A proline on a mostly helical face of the target, an ABM domain-containing protein from Actinomycetes, sat amid a cluster of side chains from the nanobody in this series. The structures and the changes in binding described here were all computed, and none was measured.

Target sequence: MSVQIVRFRTSPEQATAVAEQIRAVFSAVRATAPQGMHYTALRETDQPVFTPILELSDGAENPLPSIPSAAAFRDWLPSRTGDYPVPRSCTIVGRYSA

Starting nanobody: EVQLVESGGGLVQPGGSLTLSCAASGSTSNLYAMAWYRQAPGKKRELVAGIINDGSINYMDSVKGRFTISRDNAKNSVYLQMNSLRAEDTAVYYCAAVKIVGYGASDYWGQGTLVTVSS

Computed backbone of the complex, before any changes:
Amino acid sequence: MSVQIVRFRTSPEQATAVAEQIRAVFSAVRATAPQGMHYTALRETDQPVFTPILELSDGAENPLPSIPSAAAFRDWLPSRTGDYPVPRSCTIVGRYSA
Amino acid sequence: EVQLVESGGGLVQPGGSLTLSCAASGSTSNLYAMAWYRQAPGKKRELVAGIINDGSINYMDSVKGRFTISRDNAKNSVYLQMNSLRAEDTAVYYCAAVKIVGYGASDYWGQGTLVTVSS
Repeated sequence: MSVQIVRFRTSPEQATAVAEQIRAVFSAVRATAPQGMHYTALRETDQPVFTPILELSDGAENPLPSIPSAAAFRDWLPSRTGDYPVPRSCTIVGRYSA
Repeated sequence: EVQLVESGGGLVQPGGSLTLSCAASGSTSNLYAMAWYRQAPGKKRELVAGIINDGSINYMDSVKGRFTISRDNAKNSVYLQMNSLRAEDTAVYYCAAVKIVGYGASDYWGQGTLVTVSS
């Protein structure tokens, strides 16, 4: 299991458009139904700060580059954030699922 | 619905050139992005080049300087000029298009066109 997170900020004026593009990417991800992935994107309630979280099972490849909508979003995003967001690797210290 | 039809594939010698074309038809207004992917035998499909409606372009590292993507929005077409072709460029090349409506994205694929680079 590998976990990567990215955290980035947009201007308040662009936050709605970024959220809409993220939802569009997730619709394409659901239609593709890739195996071995858990994918979540969060926005802080009161700030234009976004945190995508990608979990991959051992041996699973990141499917997002092969999903056209996801690849296009990745290429679109730097023009809205000013910088390319840097992924950070994480270790799971706890998880509960009902 | 969007239909994509590729053309321009074929057999070419190393160092040669080909131009791939992809024409989109159907509900083609507001196509957000178009791209070329390729899949070699026994390999996973990989993004070769993409172009977004704001003019942003991306190339995979191994084709930079050799391949050029361009888009004609009036004709709903995307092109891939491939120069200095190498054996490792042998693959089926697929056109892809991204349409976004509201909160939904639809990804469309063409049937593929074969490019073979060999002596």

Numbering runs sequentially along each chain, not by an antibody scheme. That proline, target Pro68, lay against binder Tyr37 and Trp109 from the framework and Ala96, Val98 and Asp107 from CDR3. The middle of CDR3 reached the target helix spanning Glu20 to Ser27, while CDR1 and CDR2 covered target Ala72, Asp75 and Trp76. Binder Lys44 formed a salt bridge with target Glu61. Each mutant was built on the running best and compared with it.

The first substitution, A96M, lengthened a CDR3 alanine that rested on target Pro68. The mutant ranked far lower than the start and was dropped. It could not be placed reliably on the target, so the reason is an inference: a space that suited a methyl group probably had no room for methionine.

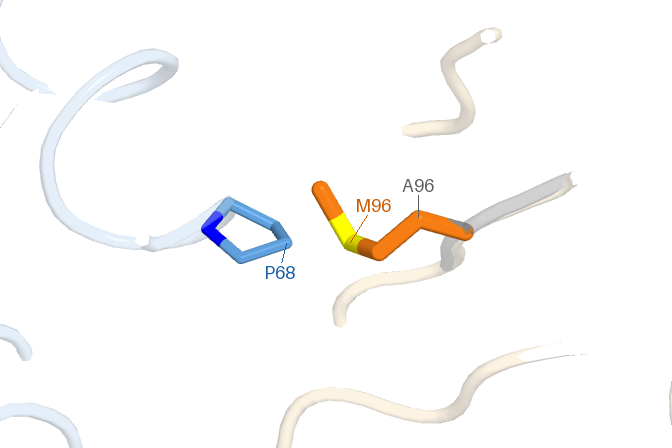
A96M laid onto the earlier pose beside target Pro68, with the old side chain gray, the new one orange and the target's residues blue. Each close-up shows one of several predicted models, with close polar atoms joined by dashes; the discussion ignores those that don't recur across predictions.

Y103R replaced a CDR3 tyrosine that lay against target Glu20 and Arg23. It was predicted to boost binding and became the running best. The arginine still touched Arg23, despite their like charges, and its backbone hydrogen-bonded to that of target Ala24. Elsewhere, binder Asp54 gained a salt bridge to target Arg80. These new polar contacts may have outweighed the repulsion.

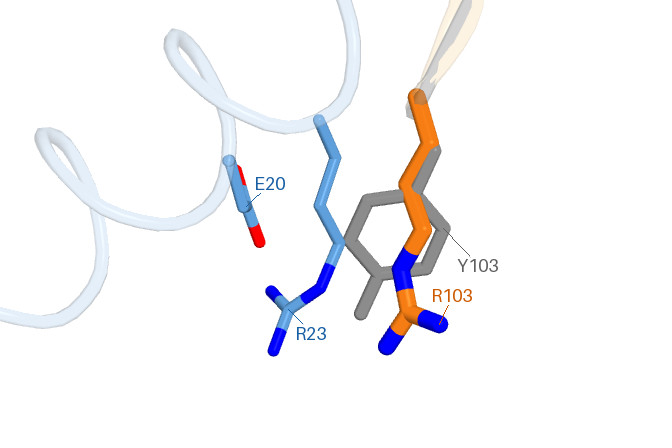
Y103R with target Glu20 and Arg23.

I100L/R103Q exchanged that arginine for glutamine and also altered binder Ile100, which grazed target Gln21 and Ala24. The pair was a far poorer predicted binder. Leu100 only brushed Gln21, and Gln103 kept faint contacts with the helix but no backbone hydrogen bond. A looser hold at position 103 is a plausible cause, though neither substitution was tested alone.

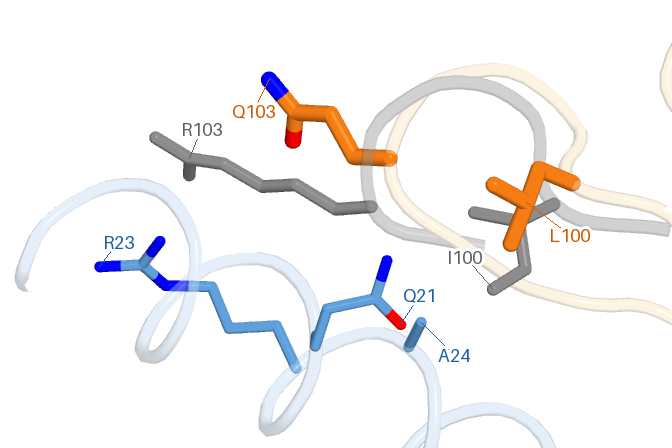
I100L/R103Q near target Gln21, Arg23 and Ala24.

D107N put an amide in place of a CDR3 carboxylate. Binder Asp107 had nestled against target Pro68 and Ser69, hydrogen-bonding to both the backbone and the side chain of the serine. This mutant ranked far lower, with no dependable bound arrangement. Since asparagine is almost the same size, the site probably depended on the charge or on having two accepting oxygens.

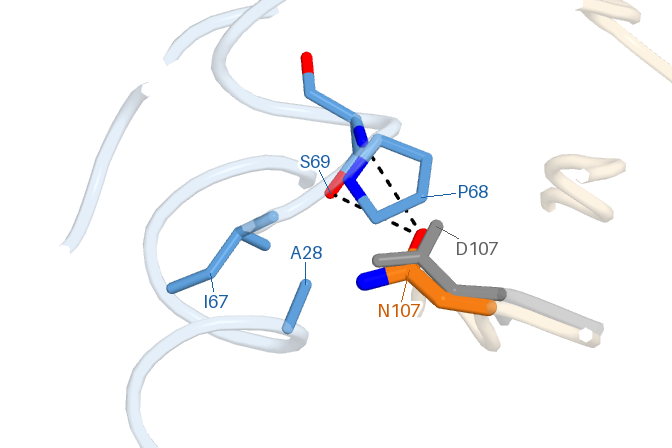
D107N among target Ala28, Ile67, Pro68 and Ser69.

V101T introduced a hydroxyl at a CDR3 position that made no lasting contact with the target. It was predicted to diminish binding. Threonine made no lasting contact either, and binder Arg103 no longer held its charge near target Arg23, which should if anything have helped. The contacts do not explain this result.

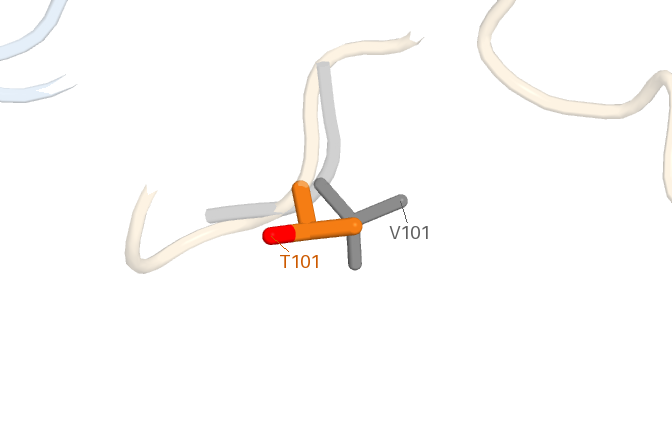
V101T, with no target residue close enough to be drawn.

In CDR2, N58F placed an aromatic ring where asparagine had leaned on target Asp75. The result was a poorer predicted binder. Phenylalanine still touched Asp75, and binder Asp54 gained a hydrogen bond to target Trp76. Perhaps the cost of covering a carboxylate with a nonpolar ring exceeded that gain.

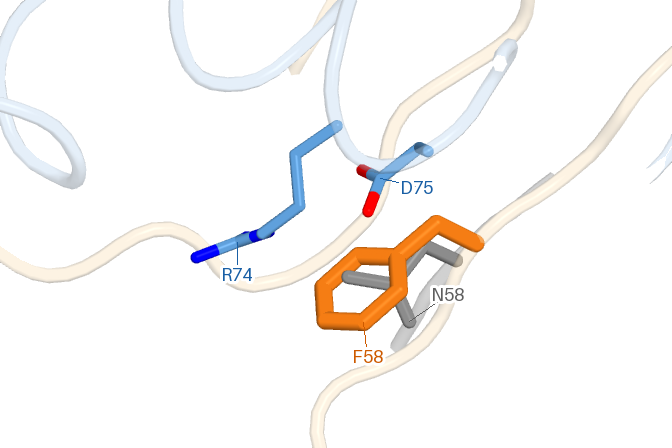
N58F beside target Arg74 and Asp75.

T28I/D54S combined a change at CDR1 Thr28, which had no persistent target contact, with one at CDR2 Asp54, the partner of target Arg80. It ranked far below the running best. Neither new side chain engaged the target. The lost salt bridge is the likelier culprit, but an effect of Ile28 on its own loop cannot be excluded.

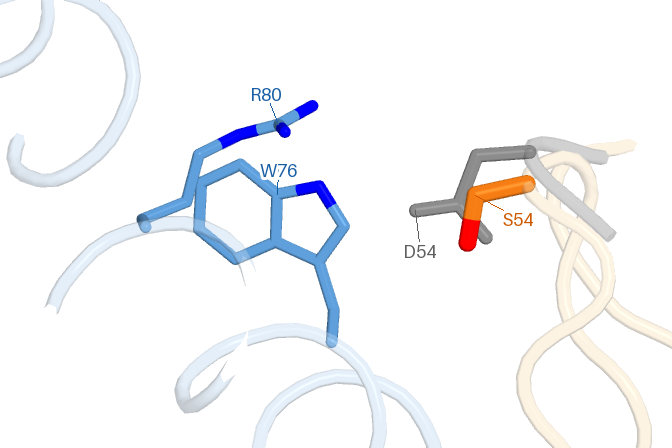
D54S with target Trp76 and Arg80.

D54W changed the partner of target Arg80 on its own, this time to a bulky aromatic. Predicted binding diminished sharply, and no trustworthy pose emerged. Tryptophan can stack against arginine, but here it apparently could not stand in for the charge pair.

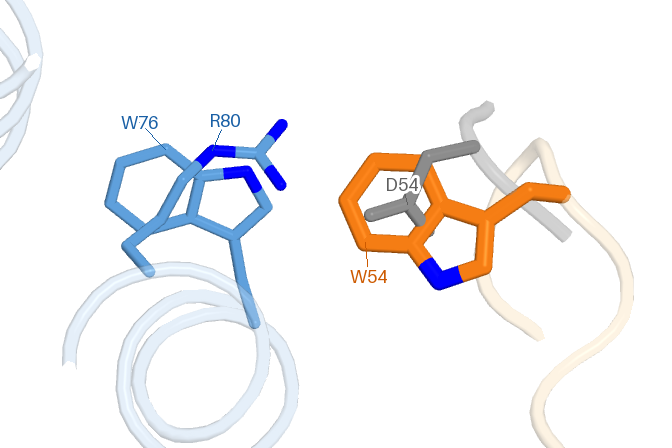
D54W near target Trp76 and Arg80.

D107E kept the charge of the binder aspartate that hydrogen-bonded to target Ser69 and added a methylene. The mutant was a far poorer predicted binder, and its position on the target was uncertain. Read alongside D107N, this suggests that charge alone was insufficient and that the carboxylate also had to sit at aspartate's shorter reach.

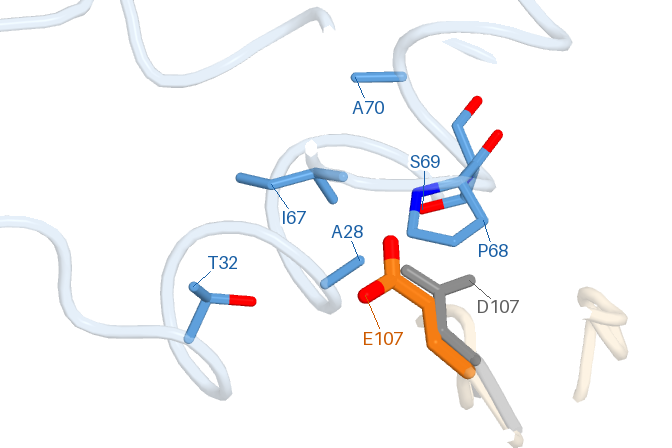
D107E laid onto the earlier pose, with target Ala28, Thr32, Ile67, Pro68, Ser69 and Ala70.

N58K brought a positive charge to the binder position that touched target Asp75. It ranked far lower. Lysine lay against Asp75 without forming a salt bridge, while binder Ile52 lost its contacts with target Ala72 and Asp75. The longer side chain may have disturbed how CDR2 was seated. Opposite charges placed side by side do not necessarily pair.

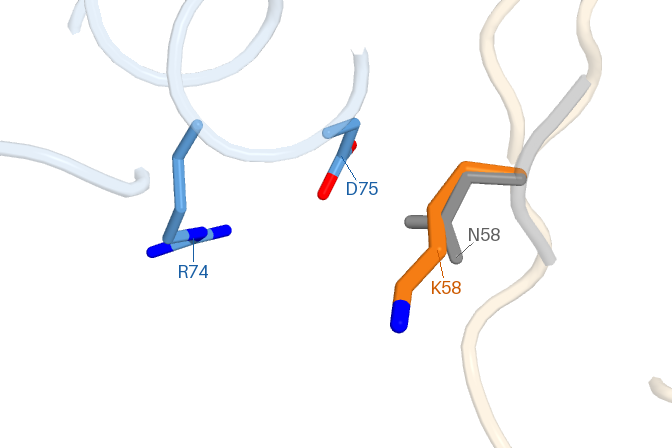
N58K beside target Arg74 and Asp75.

Y32F removed the hydroxyl from a CDR1 tyrosine that, in the running best, contacted target Gln21, Ala72 and Trp76. This was a far better predicted binder, and Y32F was carried forward with Y103R. Phenylalanine touched the same residues. The likely explanation is that the ring suited this largely nonpolar patch, whereas the hydroxyl had been partly shielded from water with no hydrogen bond to the target in return.

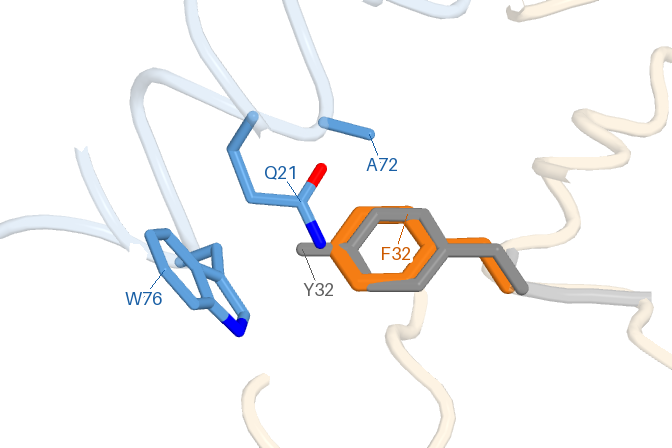
Y32F with target Gln21, Ala72 and Trp76.

F32R traded that ring, and its fit against target Gln21, Ala72 and Trp76, for a flexible, charged side chain. The mutant ranked far lower. Arginine hydrogen-bonded to Gln21 and still reached Trp76, but it lost Ala72. The added polar bond seems to have been poor compensation for a flat, nonpolar surface.

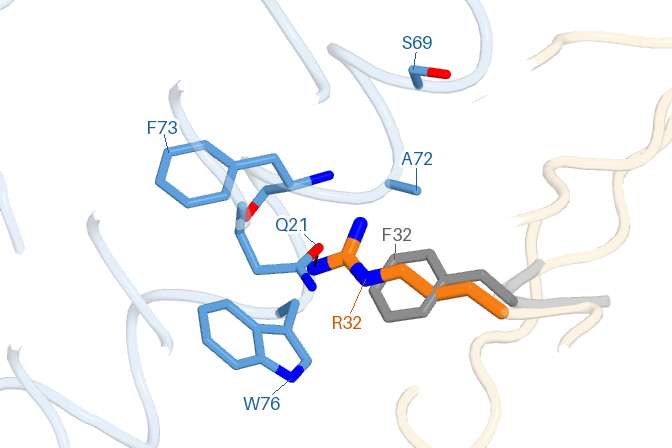
F32R among target Gln21, Ser69, Ala72, Phe73 and Trp76.

F32Y/V98Y restored the hydroxyl on the same patch and enlarged binder Val98, which sat on target Pro68 and Ser69. Together they were predicted to diminish binding greatly, and the complex could not be modelled with confidence. Tyrosine at 32 had already ranked well below phenylalanine, so although Tyr98 may have crowded the proline, its share of the loss is unknown.

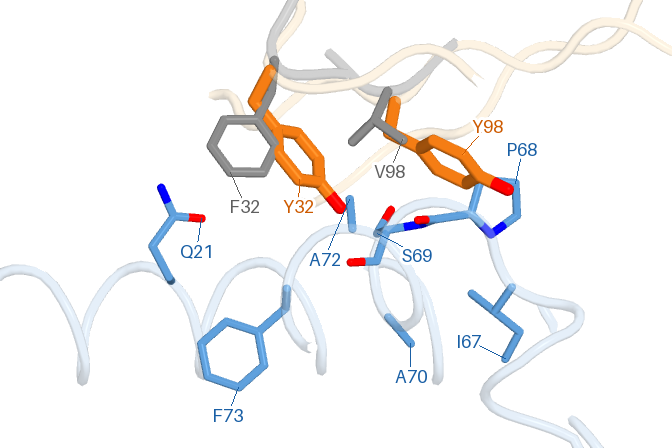
F32Y/V98Y laid onto the earlier pose, with target residues including Gln21, Pro68, Ser69 and Ala72.

D107V set a branched, nonpolar side chain where binder Asp107 met target Pro68 and Ser69. It ranked far below the running best and gave no reliable pose. Valine's side chain cannot hydrogen-bond to the serine, which fits the idea that this position needed a precisely placed carboxylate.

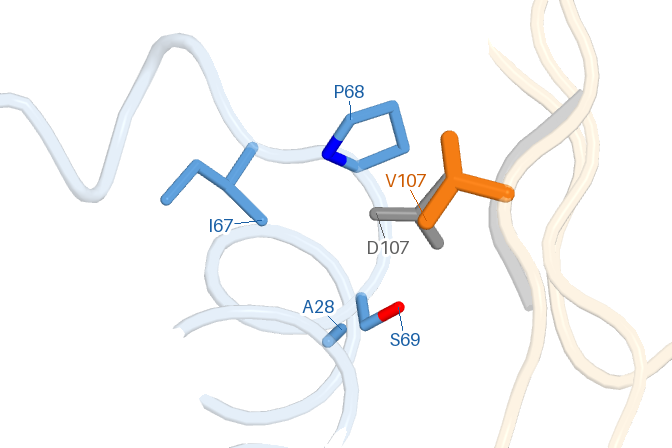
D107V laid onto the earlier pose, with target Ala28, Ile67, Pro68 and Ser69.

F32S/N58K replaced the binder's ring on target Gln21, Ala72 and Trp76 with serine, and its asparagine beside target Asp75 with lysine. The outcome was a far poorer predicted binder. Ser32 had no sustained contact, while Lys58 still touched Asp75. Vacating the patch probably hurt, but N58K had been very costly alone, so the two effects cannot be separated.

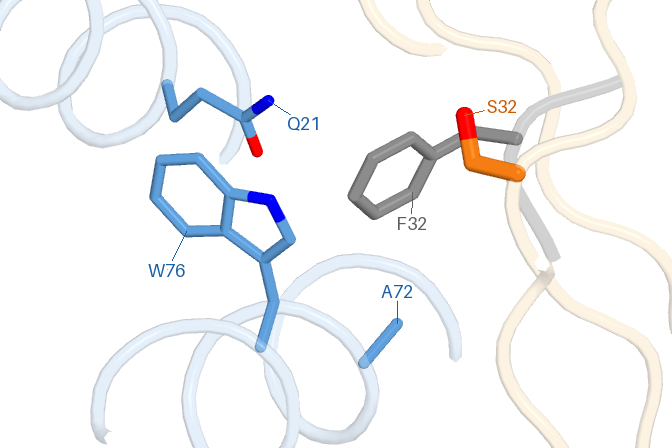
F32S with target Gln21, Ala72 and Trp76.

F32N/A33L swapped the same ring for a small amide and enlarged its binder neighbour Ala33, which had only skimmed target Ala72. The mutant ranked far lower, and no convincing bound structure was found. Leucine evidently did not make up for the missing ring, and it may have added crowding of its own.

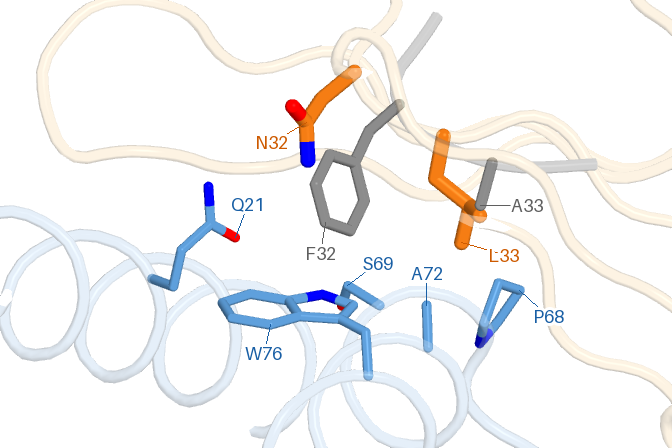
F32N/A33L near target Gln21, Pro68, Ser69, Ala72 and Trp76.

D54Y put tyrosine in place of the binder aspartate paired with target Arg80. It was predicted to diminish binding by a wide margin. Tyr54 found no stable partner, and binder Phe32 lost contact with target Gln21. Every mutant that replaced Asp54, whether with a small or a large residue, had fared badly, which points to the lost charge more than to size.

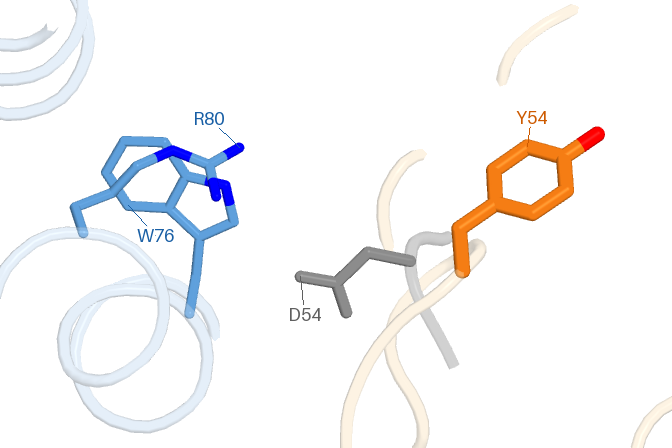
D54Y with target Trp76 and Arg80.

R103D/G104D introduced adjacent carboxylates into CDR3. In the running best, binder Arg103 touched target Glu20 and Arg23, forming a salt bridge with the first while sharing the charge of the second, and kept its backbone bond to target Ala24. Binder Gly104 lightly brushed target Ala24 and Ser27. The mutant ranked higher and became the running best. Asp103 retained the backbone bond and reversed the charge relationships, pairing with Arg23 while lying near the like-charged Glu20. Asp104 made only glancing contact. Arg23 may be the more useful partner, though the gain cannot be assigned to either substitution alone.

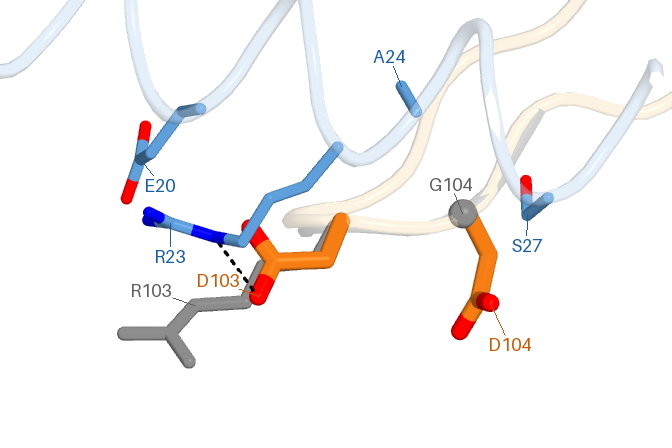
R103D/G104D with target Glu20, Arg23, Ala24 and Ser27.

The best design overall was therefore Y32F/Y103D/G104D relative to the start. It ranked far higher than the starting nanobody, and its interface was predicted with confidence.

Final sequence: EVQLVESGGGLVQPGGSLTLSCAASGSTSNLFAMAWYRQAPGKKRELVAGIINDGSINYMDSVKGRFTISRDNAKNSVYLQMNSLRAEDTAVYYCAAVKIVGDDASDYWGQGTLVTVSS

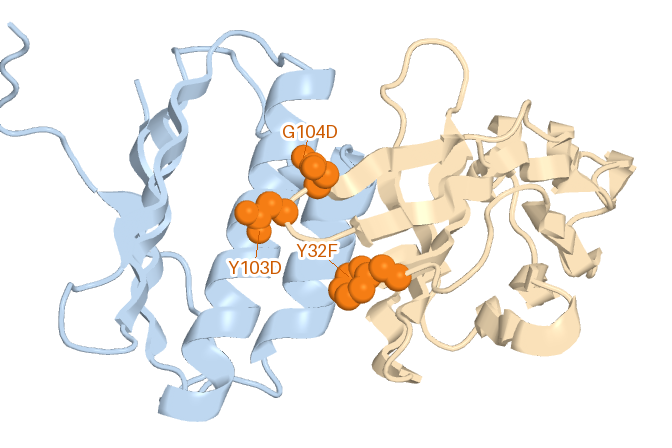
The whole final complex, with the target pale blue, the binder pale orange and the side chains that differ from the start as orange spheres.

For this target, the predictions favored a close fit around Pro68, supplied by binder Tyr37 and Trp109 together with the small Ala96 and Val98. Beside it, they favored aspartate specifically at binder position 107, hydrogen-bonded to target Ser69. The patch around target Ala72 and Trp76 was best served by phenylalanine at binder position 32, with Ile52 alongside. Binder Asp54 supplied the negative charge facing target Arg80, and the unvaried binder Lys44 paired with target Glu61. On the other helix, both favored residues at binder position 103 made a backbone bond to target Ala24, and the preferred combination was Asp103, paired with target Arg23, next to Asp104.

On the binder side, the predictions argued against bulk at 96, a polar or charged group at 32, and even conservative replacements for Asp107. They also disfavored losing the charge at 54, putting phenylalanine or lysine in place of Asn58, and changing Val101 to threonine, even though that valine had no lasting contact with the target.